# An antibody Fv against a Proteus periplasmic/exported protein

The target is a periplasmic/exported protein from Proteus, whose residues carry no prefix: MRRFLLAGMLMVFSFQAFSASLSTVSKLQFGDEWPFTREEVMLNCRADGAWFVINPATLVQYPLNDIAMTQMKSGKVNAQLIDVILLADPNDPEKKKSVEAIQSAFKLLCDKN

The starting Fv, with heavy (H:) and light (L:) chains each numbered sequentially: VH: QVQLQESGAEVMKPGASVKISCKATGYTFTDGYLEWVKQRPGHGLEWIGEINPGNGFTYYNEKFKGKATFTADTSSNTAYMQLSSLTSEDSAVYYCARKEPDGQYWGQGTTLTVSS VL: DIELTQSPATLSVTPGDSVSLSCRASQSINNFLHWYQQKSHESPRLLIKYAKELESGIPSRFSGSGSGTDFTLSINSVETEDFGMYFCQQIYGDPPTFGGGTKLEIK

The two are predicted to dock like this:
Amino acid sequence: MRRFLLAGMLMVFSFQAFSASLSTVSKLQFGDEWPFTREEVMLNCRADGAWFVINPATLVQYPLNDIAMTQMKSGKVNAQLIDVILLADPNDPEKKKSVEAIQSAFKLLCDKN
Amino acid sequence: QVQLQESGAEVMKPGASVKISCKATGYTFTDGYLEWVKQRPGHGLEWIGEINPGNGFTYYNEKFKGKATFTADTSSNTAYMQLSSLTSEDSAVYYCARKEPDGQYWGQGTTLTVSS
Amino acid sequence: DIELTQSPATLSVTPGDSVSLSCRASQSINNFLHWYQQKSHESPRLLIKYAKELESGIPSRFSGSGSGTDFTLSINSVETEDFGMYFCQQIYGDPPTFGGGTKLEIK
Repeated sequence: MRRFLLAGMLMVFSFQAFSASLSTVSKLQFGDEWPFTREEVMLNCRADGAWFVINPATLVQYPLNDIAMTQMKSGKVNAQLIDVILLADPNDPEKKKSVEAIQSAFKLLCDKN
Repeated sequence: QVQLQESGAEVMKPGASVKISCKATGYTFTDGYLEWVKQRPGHGLEWIGEINPGNGFTYYNEKFKGKATFTADTSSNTAYMQLSSLTSEDSAVYYCARKEPDGQYWGQGTTLTVSS
Repeated sequence: DIELTQSPATLSVTPGDSVSLSCRASQSINNFLHWYQQKSHESPRLLIKYAKELESGIPSRFSGSGSGTDFTLSINSVETEDFGMYFCQQIYGDPPTFGGGTKLEIK
């Protein structure tokens, strides 16, 4: 009886650990800090700690942290460098807009544990 | 099961406007995006753009800005595409489509014929 | 926009033949290419995603290869149900764009 309860508790924790967190964010929420060429994207916080932005038209994902970048570079996932979907920096057209506001949103989405 | 049902074929004169409908069933209409695709005879497929019925956000292929306008009616789970200032170049089959993680779902197509 | 050029425009074959359809991109798109089939009077159907990944429910006689700018859809032993149009689509850039298509027809 106790071992079945422990297995049930582990399954509950495993269920929470395996669930991906997905949030939709928009330009309206971020104002001038919005860095993307589209006005809405999805943020996917994976159970393995990888952070991906997702383009809703193509479903292509773009890594935003080192874990996700490593997965892209190793070929574990199909992903594209995020610069492809970034607006130019209005103060320096040779640079892309900062993603810091989006990274902060990921911290809130992913660090709920 | 996701199903997309488009409105019937249209025959229009140049300069007119037309509104094509796409009724969605089998999923929460306000969750995610519905897209529109044009297919001309002898030409490939062209992505027109998309709408999120839940918040009204749209994204248009630059080629179709000013030509196509998307709306959605959440009370009837129906998306609409209006095409304005019709020319013979607008004669095509128009599809609505939805992408899911497990697959893609397409309407049956609406044939538009623009002739004088 | 990223242009995709499909060749040949038409391919006439007998059932049982093996065929290859070409798609060439105007710039490198890595593996961000999908293949679609469209049978007469039907809507498009996704066959292959990310150049090589067979979509669920698609027969194993279909396969994809290539990366960068040159991509190939192969059909090993064409069946009568395979006749129709085949389109490639790039999802590397915005907007997504399609090739002009290859018609696979009975000889």

Every structure and binding outcome here is a prediction, with no experimental measurement behind it.

## The Glu40 and Val60 patches

H:Tyr33 in CDR-H1 hydrogen-bonds to Glu40 and rests against Pro56, while L:Ile91 in CDR-L3 touches Thr58 and Val60. Does H:Y33R + L:I91L send binding up, down, or leave it flat?

Result: Predicted binding is sharply down. The mutant cannot be placed reliably on the target. Arginine could pair with glutamate but gives up the ring; either edit may be responsible.

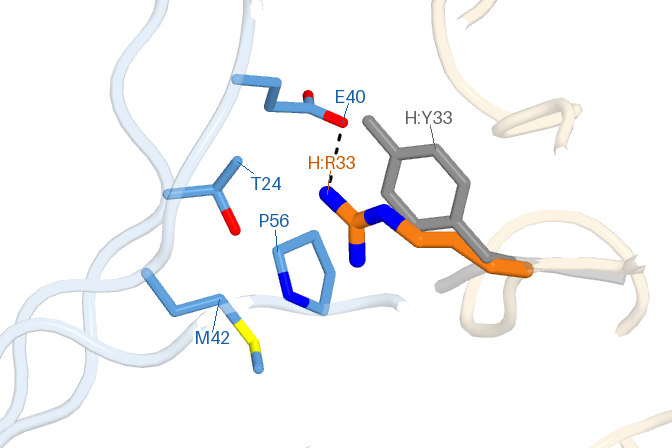
H:Y33R near Glu40, Met42 and Pro56, with the old side chain gray, the new one orange and target residues blue. Dashes in these pictures mark polar contacts in a single prediction; the text follows the consensus of the predictions, so the two can differ.

L:Tyr50 in CDR-L2 lies against Asn78. Would L:Y50L + L:I91T, which also changes the contact with Thr58 and Val60, tighten or loosen the grip?

Result: Loosen it greatly, by prediction. No dependable binding arrangement emerges. Losing a ring and bringing a hydroxyl beside Val60 are both plausible costs.

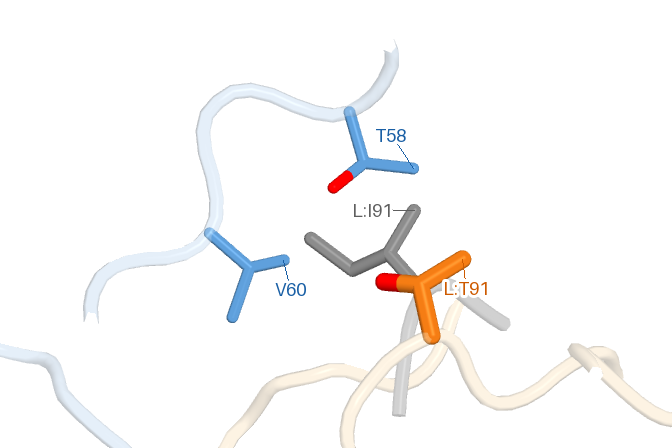
L:I91T with Thr58 and Val60.

L:Phe32 in CDR-L1 covers Val60, Ala79 and Gln80, and L:Asp94 forms a salt bridge with Arg38. Would L:F32W + L:D94P bind less well than the starting design?

Result: Yes, it is expected to bind far less well. Its position on the target is uncertain. Tryptophan may crowd the patch, and proline cannot keep the salt bridge.

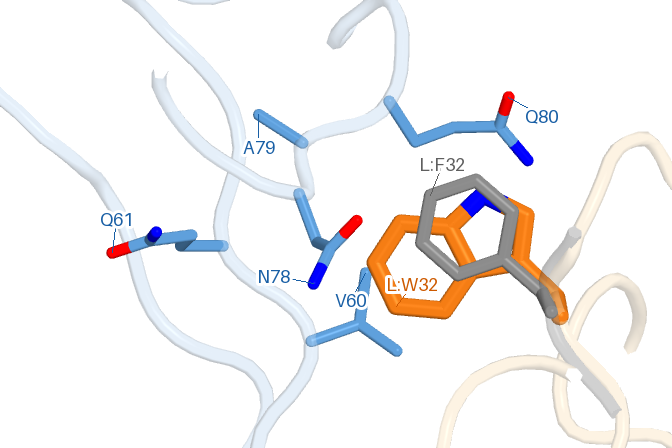
L:F32W, overlaid on the earlier design's pose, near Val60, Ala79 and Gln80.

H:Asn55 in CDR-H2 hydrogen-bonds to Glu40, and L:Ile91 still meets Thr58 and Val60. How would you characterise H:N55S + L:I91V?

Result: Favourable: predicted binding improves, and both edits carry forward. Serine keeps the hydrogen bond and valine keeps both neighbours. Smaller groups of similar chemistry may fit more easily, though neither edit is tested alone.

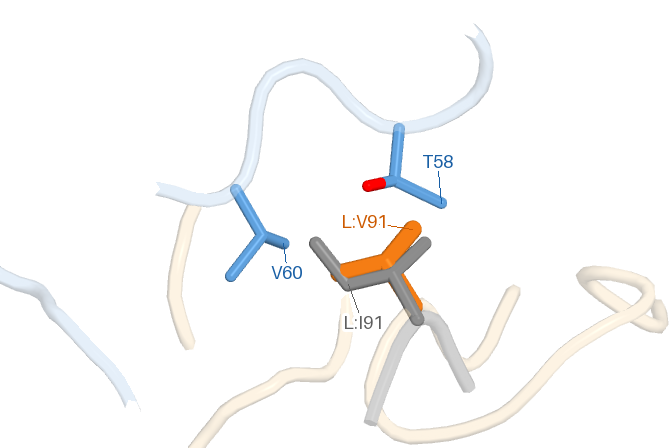
L:I91V with Thr58 and Val60.

## CDR-H2 and the light-chain contacts

H:Phe57 spreads over Ser26, Leu28 and Glu40. Up, down, or flat for H:F57S?

Result: Flat in the prediction, so phenylalanine stays. Serine only grazes Glu40, but H:Tyr33 gains Met42 and H:Glu50 gains Pro56. The ring seems dispensable, perhaps because these contacts compensate.

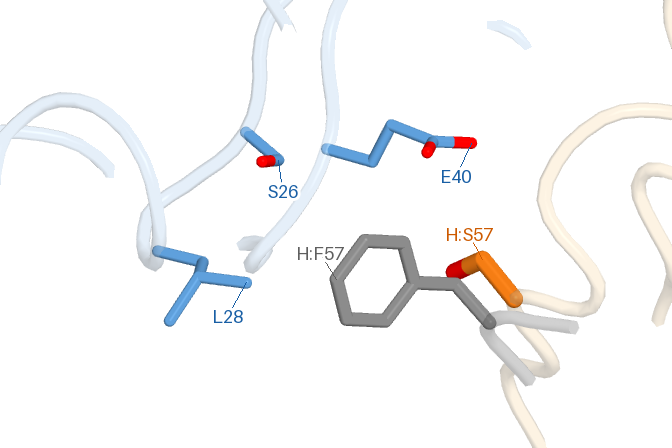
H:F57S with Ser26, Leu28 and Glu40.

Return to L:Tyr50, against Asn78. Would L:Y50R tighten or loosen the grip?

Result: It is predicted to loosen it drastically. This edit alone leaves no convincing complex. A flexible, charged chain probably replaces the ring poorly beside Asn78 and the nearby nonpolar Leu59 and Val60.

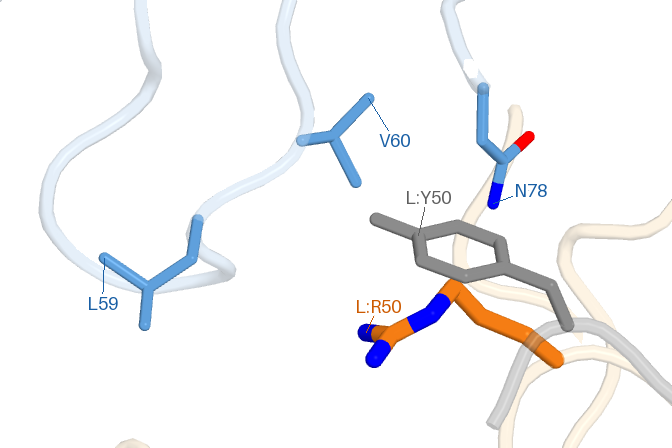
L:Y50R with Leu59, Val60 and Asn78.

L:Y50K + L:V91P changes that same Asn78 contact and the valine touching Thr58 and Val60. Would it bind less well than the best design so far?

Result: Yes, far less well by computation. Again the placement is unreliable. Lysine may share arginine's problem, and proline may distort CDR-L3.

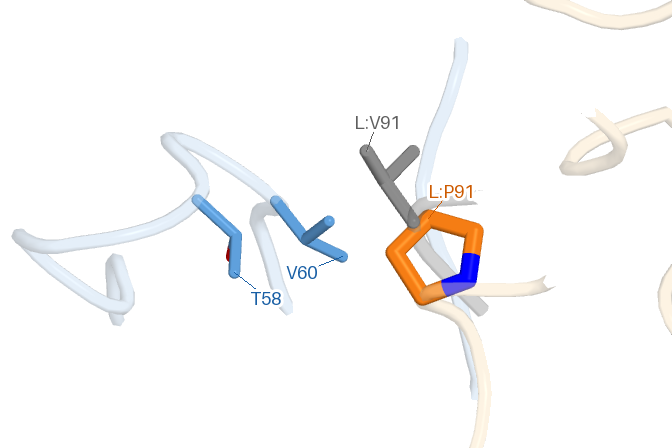
L:V91P with Thr58 and Val60.

L:Tyr92 leans on Gln80, while L:Asp94 pairs with Arg38 and now hydrogen-bonds to the target's Asn55. What is the effect of L:Y92T + L:D94S?

Result: Unfavourable: modelled binding suffers badly. Threonine touches and hydrogen-bonds to Gln80, but serine finds no lasting partner. The lost charge pair is the likelier cause, although the missing ring could contribute.

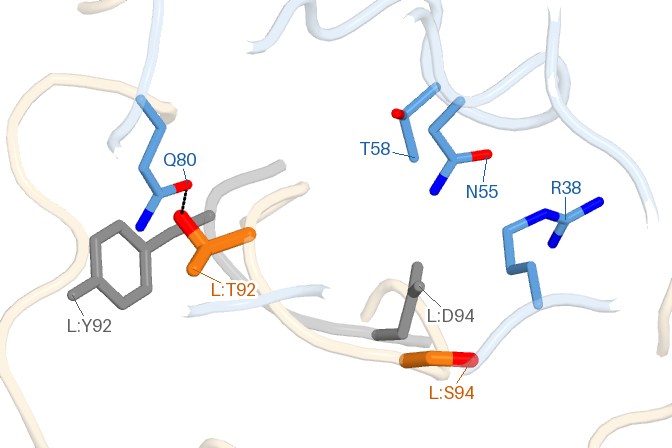
L:Y92T + L:D94S with Arg38, Asn55, Thr58 and Gln80.

H:F57L + L:Y50R replaces the ring over Ser26, Leu28 and Glu40 and the ring against Asn78. Up, down, or flat?

Result: Far down, as computed, with no trustworthy placement. L:Y50R does that unaided, so we learn little about leucine.

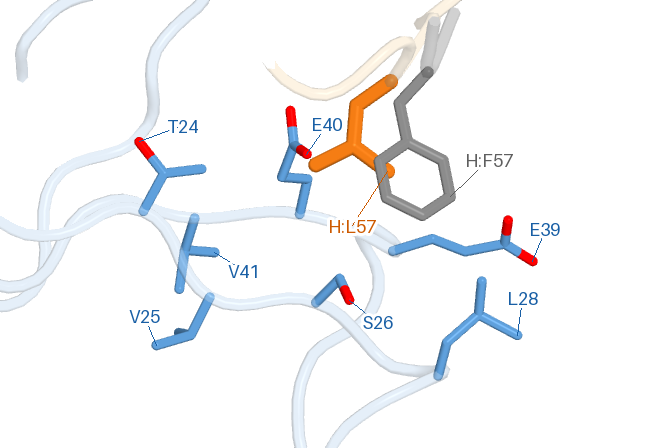
H:F57L, overlaid on the earlier design's pose, near Ser26, Leu28 and Glu40.

## In and around CDR-H3

H:Gly54 in CDR-H2 has no regular target contact, and H:Glu100 in CDR-H3 just brushes Leu59. Would H:G54N + H:E100Y tighten or loosen the grip?

Result: Tighten it greatly, the prediction says, and both edits are kept. Asparagine has no steady partner, and tyrosine only skims Leu22 and Leu59. H:Tyr33 gains Met42, H:Glu50 gains Pro56, and H:Phe57 trades Ser26 and Leu28 for Glu39. The interface may settle differently, but these contacts do not explain so large a gain.

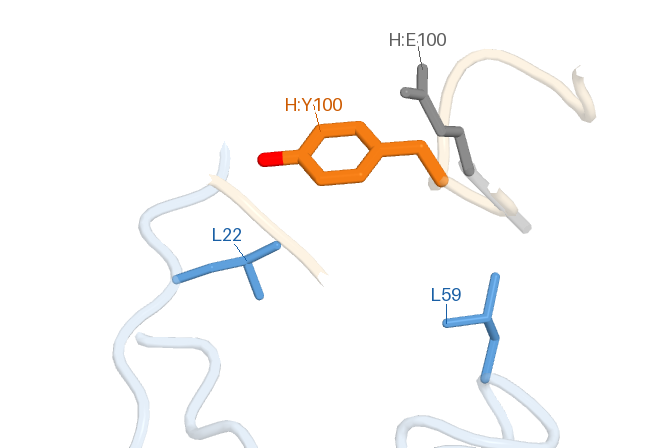
H:E100Y with Leu22 and Leu59.

H:Pro101 makes no consistent contact with the target. Would H:P101G bind less well than the best design so far?

Result: Yes, predicted binding is weaker, and proline stays. Glycine makes no steady contact either, so proline may help by stiffening the loop.

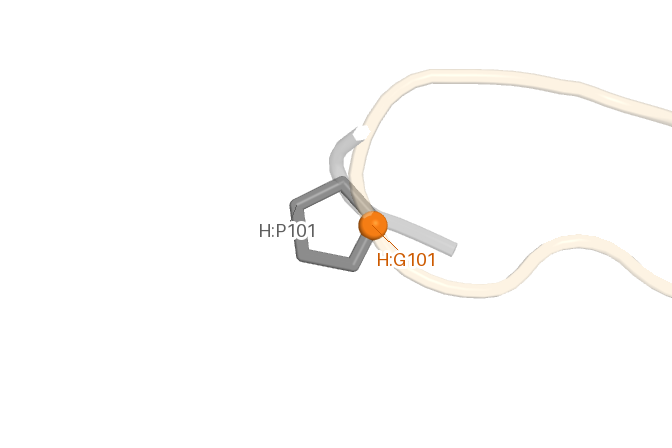
H:P101G, with no target residue close enough to draw.

H:Lys99 now rests against Leu59. How would you characterise H:K99F?

Result: Favourable: computed binding improves, and the edit carries forward. Phenylalanine keeps Leu59, and H:Glu35 gains a contact with Ala57. A nonpolar ring probably suits this greasy spot better than a charge does.

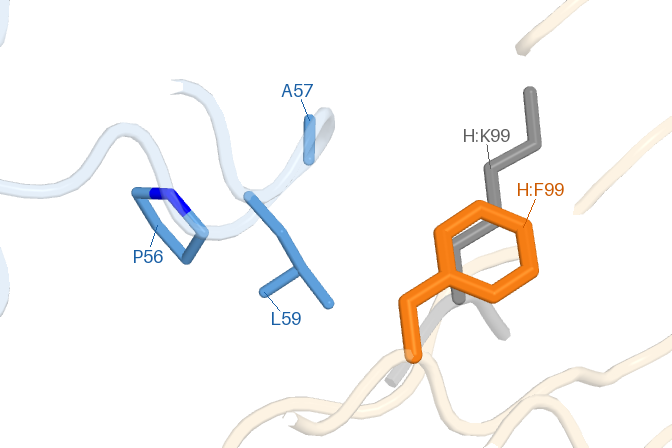
H:K99F with Pro56, Ala57 and Leu59.

Neither H:Leu34 in CDR-H1 nor H:Asp102 in CDR-H3 holds the target steadily. Up, down, or flat for H:L34M + H:D102N?

Result: Predicted binding is flat, and neither edit is kept. The new residues also lack steady partners, which may be why little changes. H:Tyr33 gains Leu22 but stops lying against Glu40, H:Glu35 loses Ala57, and H:Pro101 loses a contact it has acquired with Leu22.

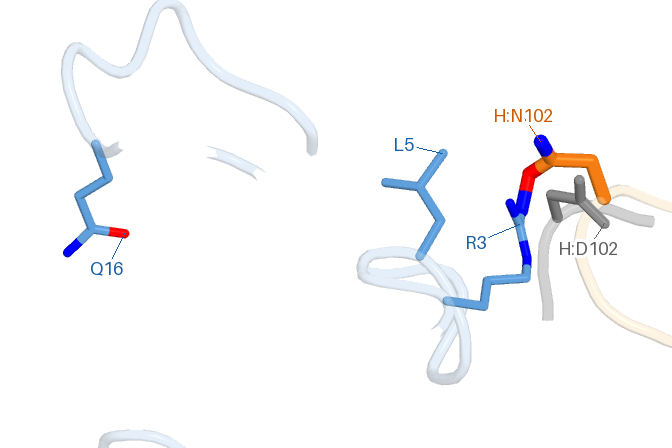
H:D102N with Arg3, Leu5 and Gln16.

## Aromatic contacts at Val60, Asn78 and Leu22

L:Phe32 still covers Val60, Ala79 and Gln80. Would L:F32I tighten or loosen the grip?

Result: Loosen it severely, by prediction. Isoleucine scarcely reaches Val60 and Gln80. L:Asn30 gains a hydrogen bond to Gln80, but the heavy chain loses contacts with Met42 and Ala57. The flat ring apparently helps seat both chains, which hydrophobicity alone cannot do.

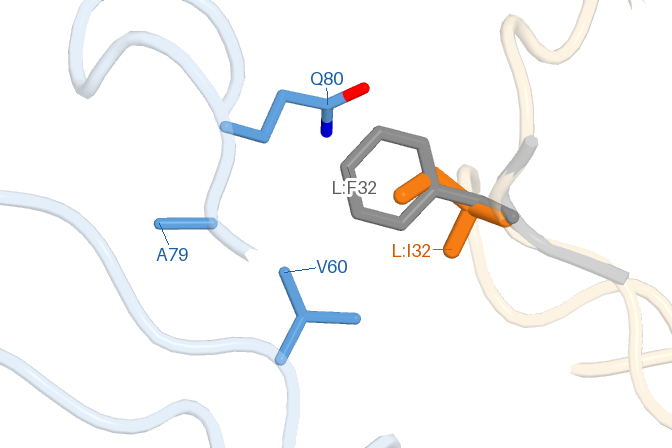
L:F32I with Val60, Ala79 and Gln80.

H:Tyr100 now lies against Leu22 and hydrogen-bonds to its backbone, while L:Tyr50 meets Asn78. Would H:Y100A + L:Y50M bind less well than the best design so far?

Result: Yes, it is expected to bind less well. Methionine keeps Asn78, but alanine merely brushes Leu59, and H:Pro101 also loses Leu22. Removing either ring could account for the drop.

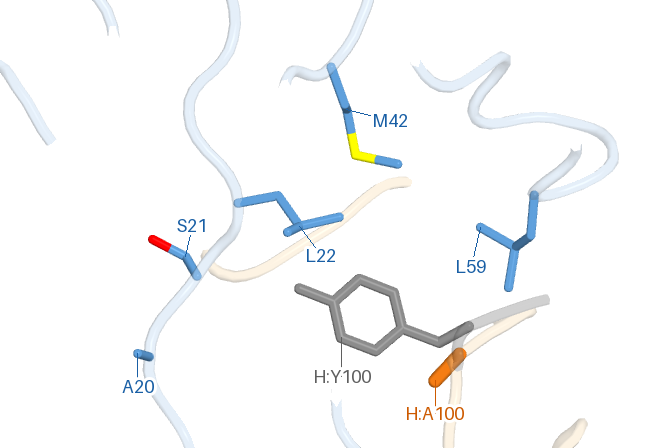
H:Y100A with Leu22, Met42 and Leu59.

What is the effect of H:Y100D alone, replacing the tyrosine that holds Leu22?

Result: Neutral: predicted binding is about the same, and tyrosine stays. Aspartate only grazes Leu59, and H:Pro101 again loses Leu22. The Leu22 contacts therefore seem optional. This casts suspicion on L:Y50M in the previous mutant and cautions against crediting tyrosine alone for the earlier large gain.

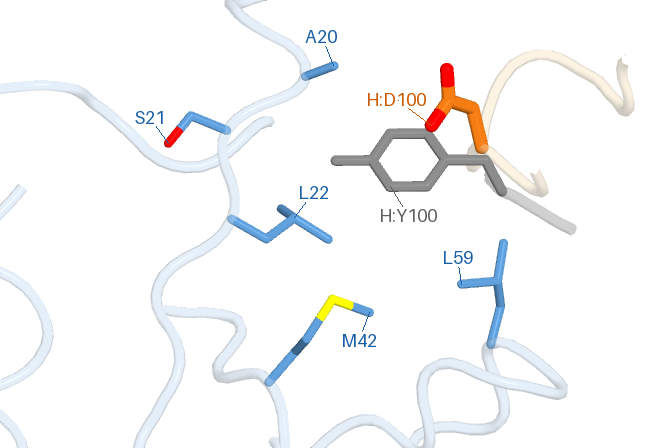
H:Y100D with Leu22, Met42 and Leu59.

## The whole interface

The best design carries H:G54N + H:N55S + H:K99F + H:E100Y + L:I91V. It has a confidently modelled interface and is predicted to bind far better than the start.

Its sequence: VH: QVQLQESGAEVMKPGASVKISCKATGYTFTDGYLEWVKQRPGHGLEWIGEINPNSGFTYYNEKFKGKATFTADTSSNTAYMQLSSLTSEDSAVYYCARFYPDGQYWGQGTTLTVSS VL: DIELTQSPATLSVTPGDSVSLSCRASQSINNFLHWYQQKSHESPRLLIKYAKELESGIPSRFSGSGSGTDFTLSINSVETEDFGMYFCQQVYGDPPTFGGGTKLEIK

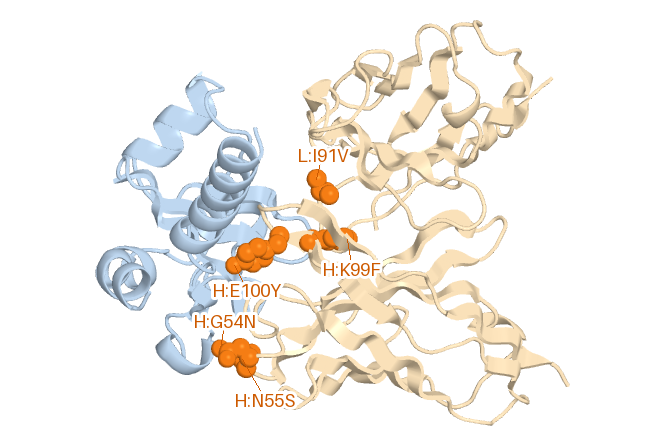
The final complex, with the target pale blue, the binder pale orange and the changed side chains as orange spheres.

So what does this target want? The predictions favor hydrogen-bond donors around Glu40, supplied by H:Tyr33, H:Asn52 and H:Ser55, and acids beside Arg38, supplied by H:Glu50 and L:Asp94. For the stretch from Pro56 to Val60 they favor nonpolar partners, including a ring at H:99 and a compact valine at L:91. Toward Asn78, Ala79 and Gln80 they favor keeping L:Phe32 and L:Tyr50, with L:Tyr92 alongside and L:Asn31 and L:Glu53 hydrogen-bonding to Asn78.

H:57 and H:100 appear more forgiving, although H:Asn54 and H:Tyr100 are best retained as the pair that brought the large predicted gain. The clearest things to avoid are arginine at L:50, isoleucine at L:32 and glycine at H:101. Removing the acid at L:94 or introducing proline at L:91 also looks risky, but that evidence comes only from paired edits.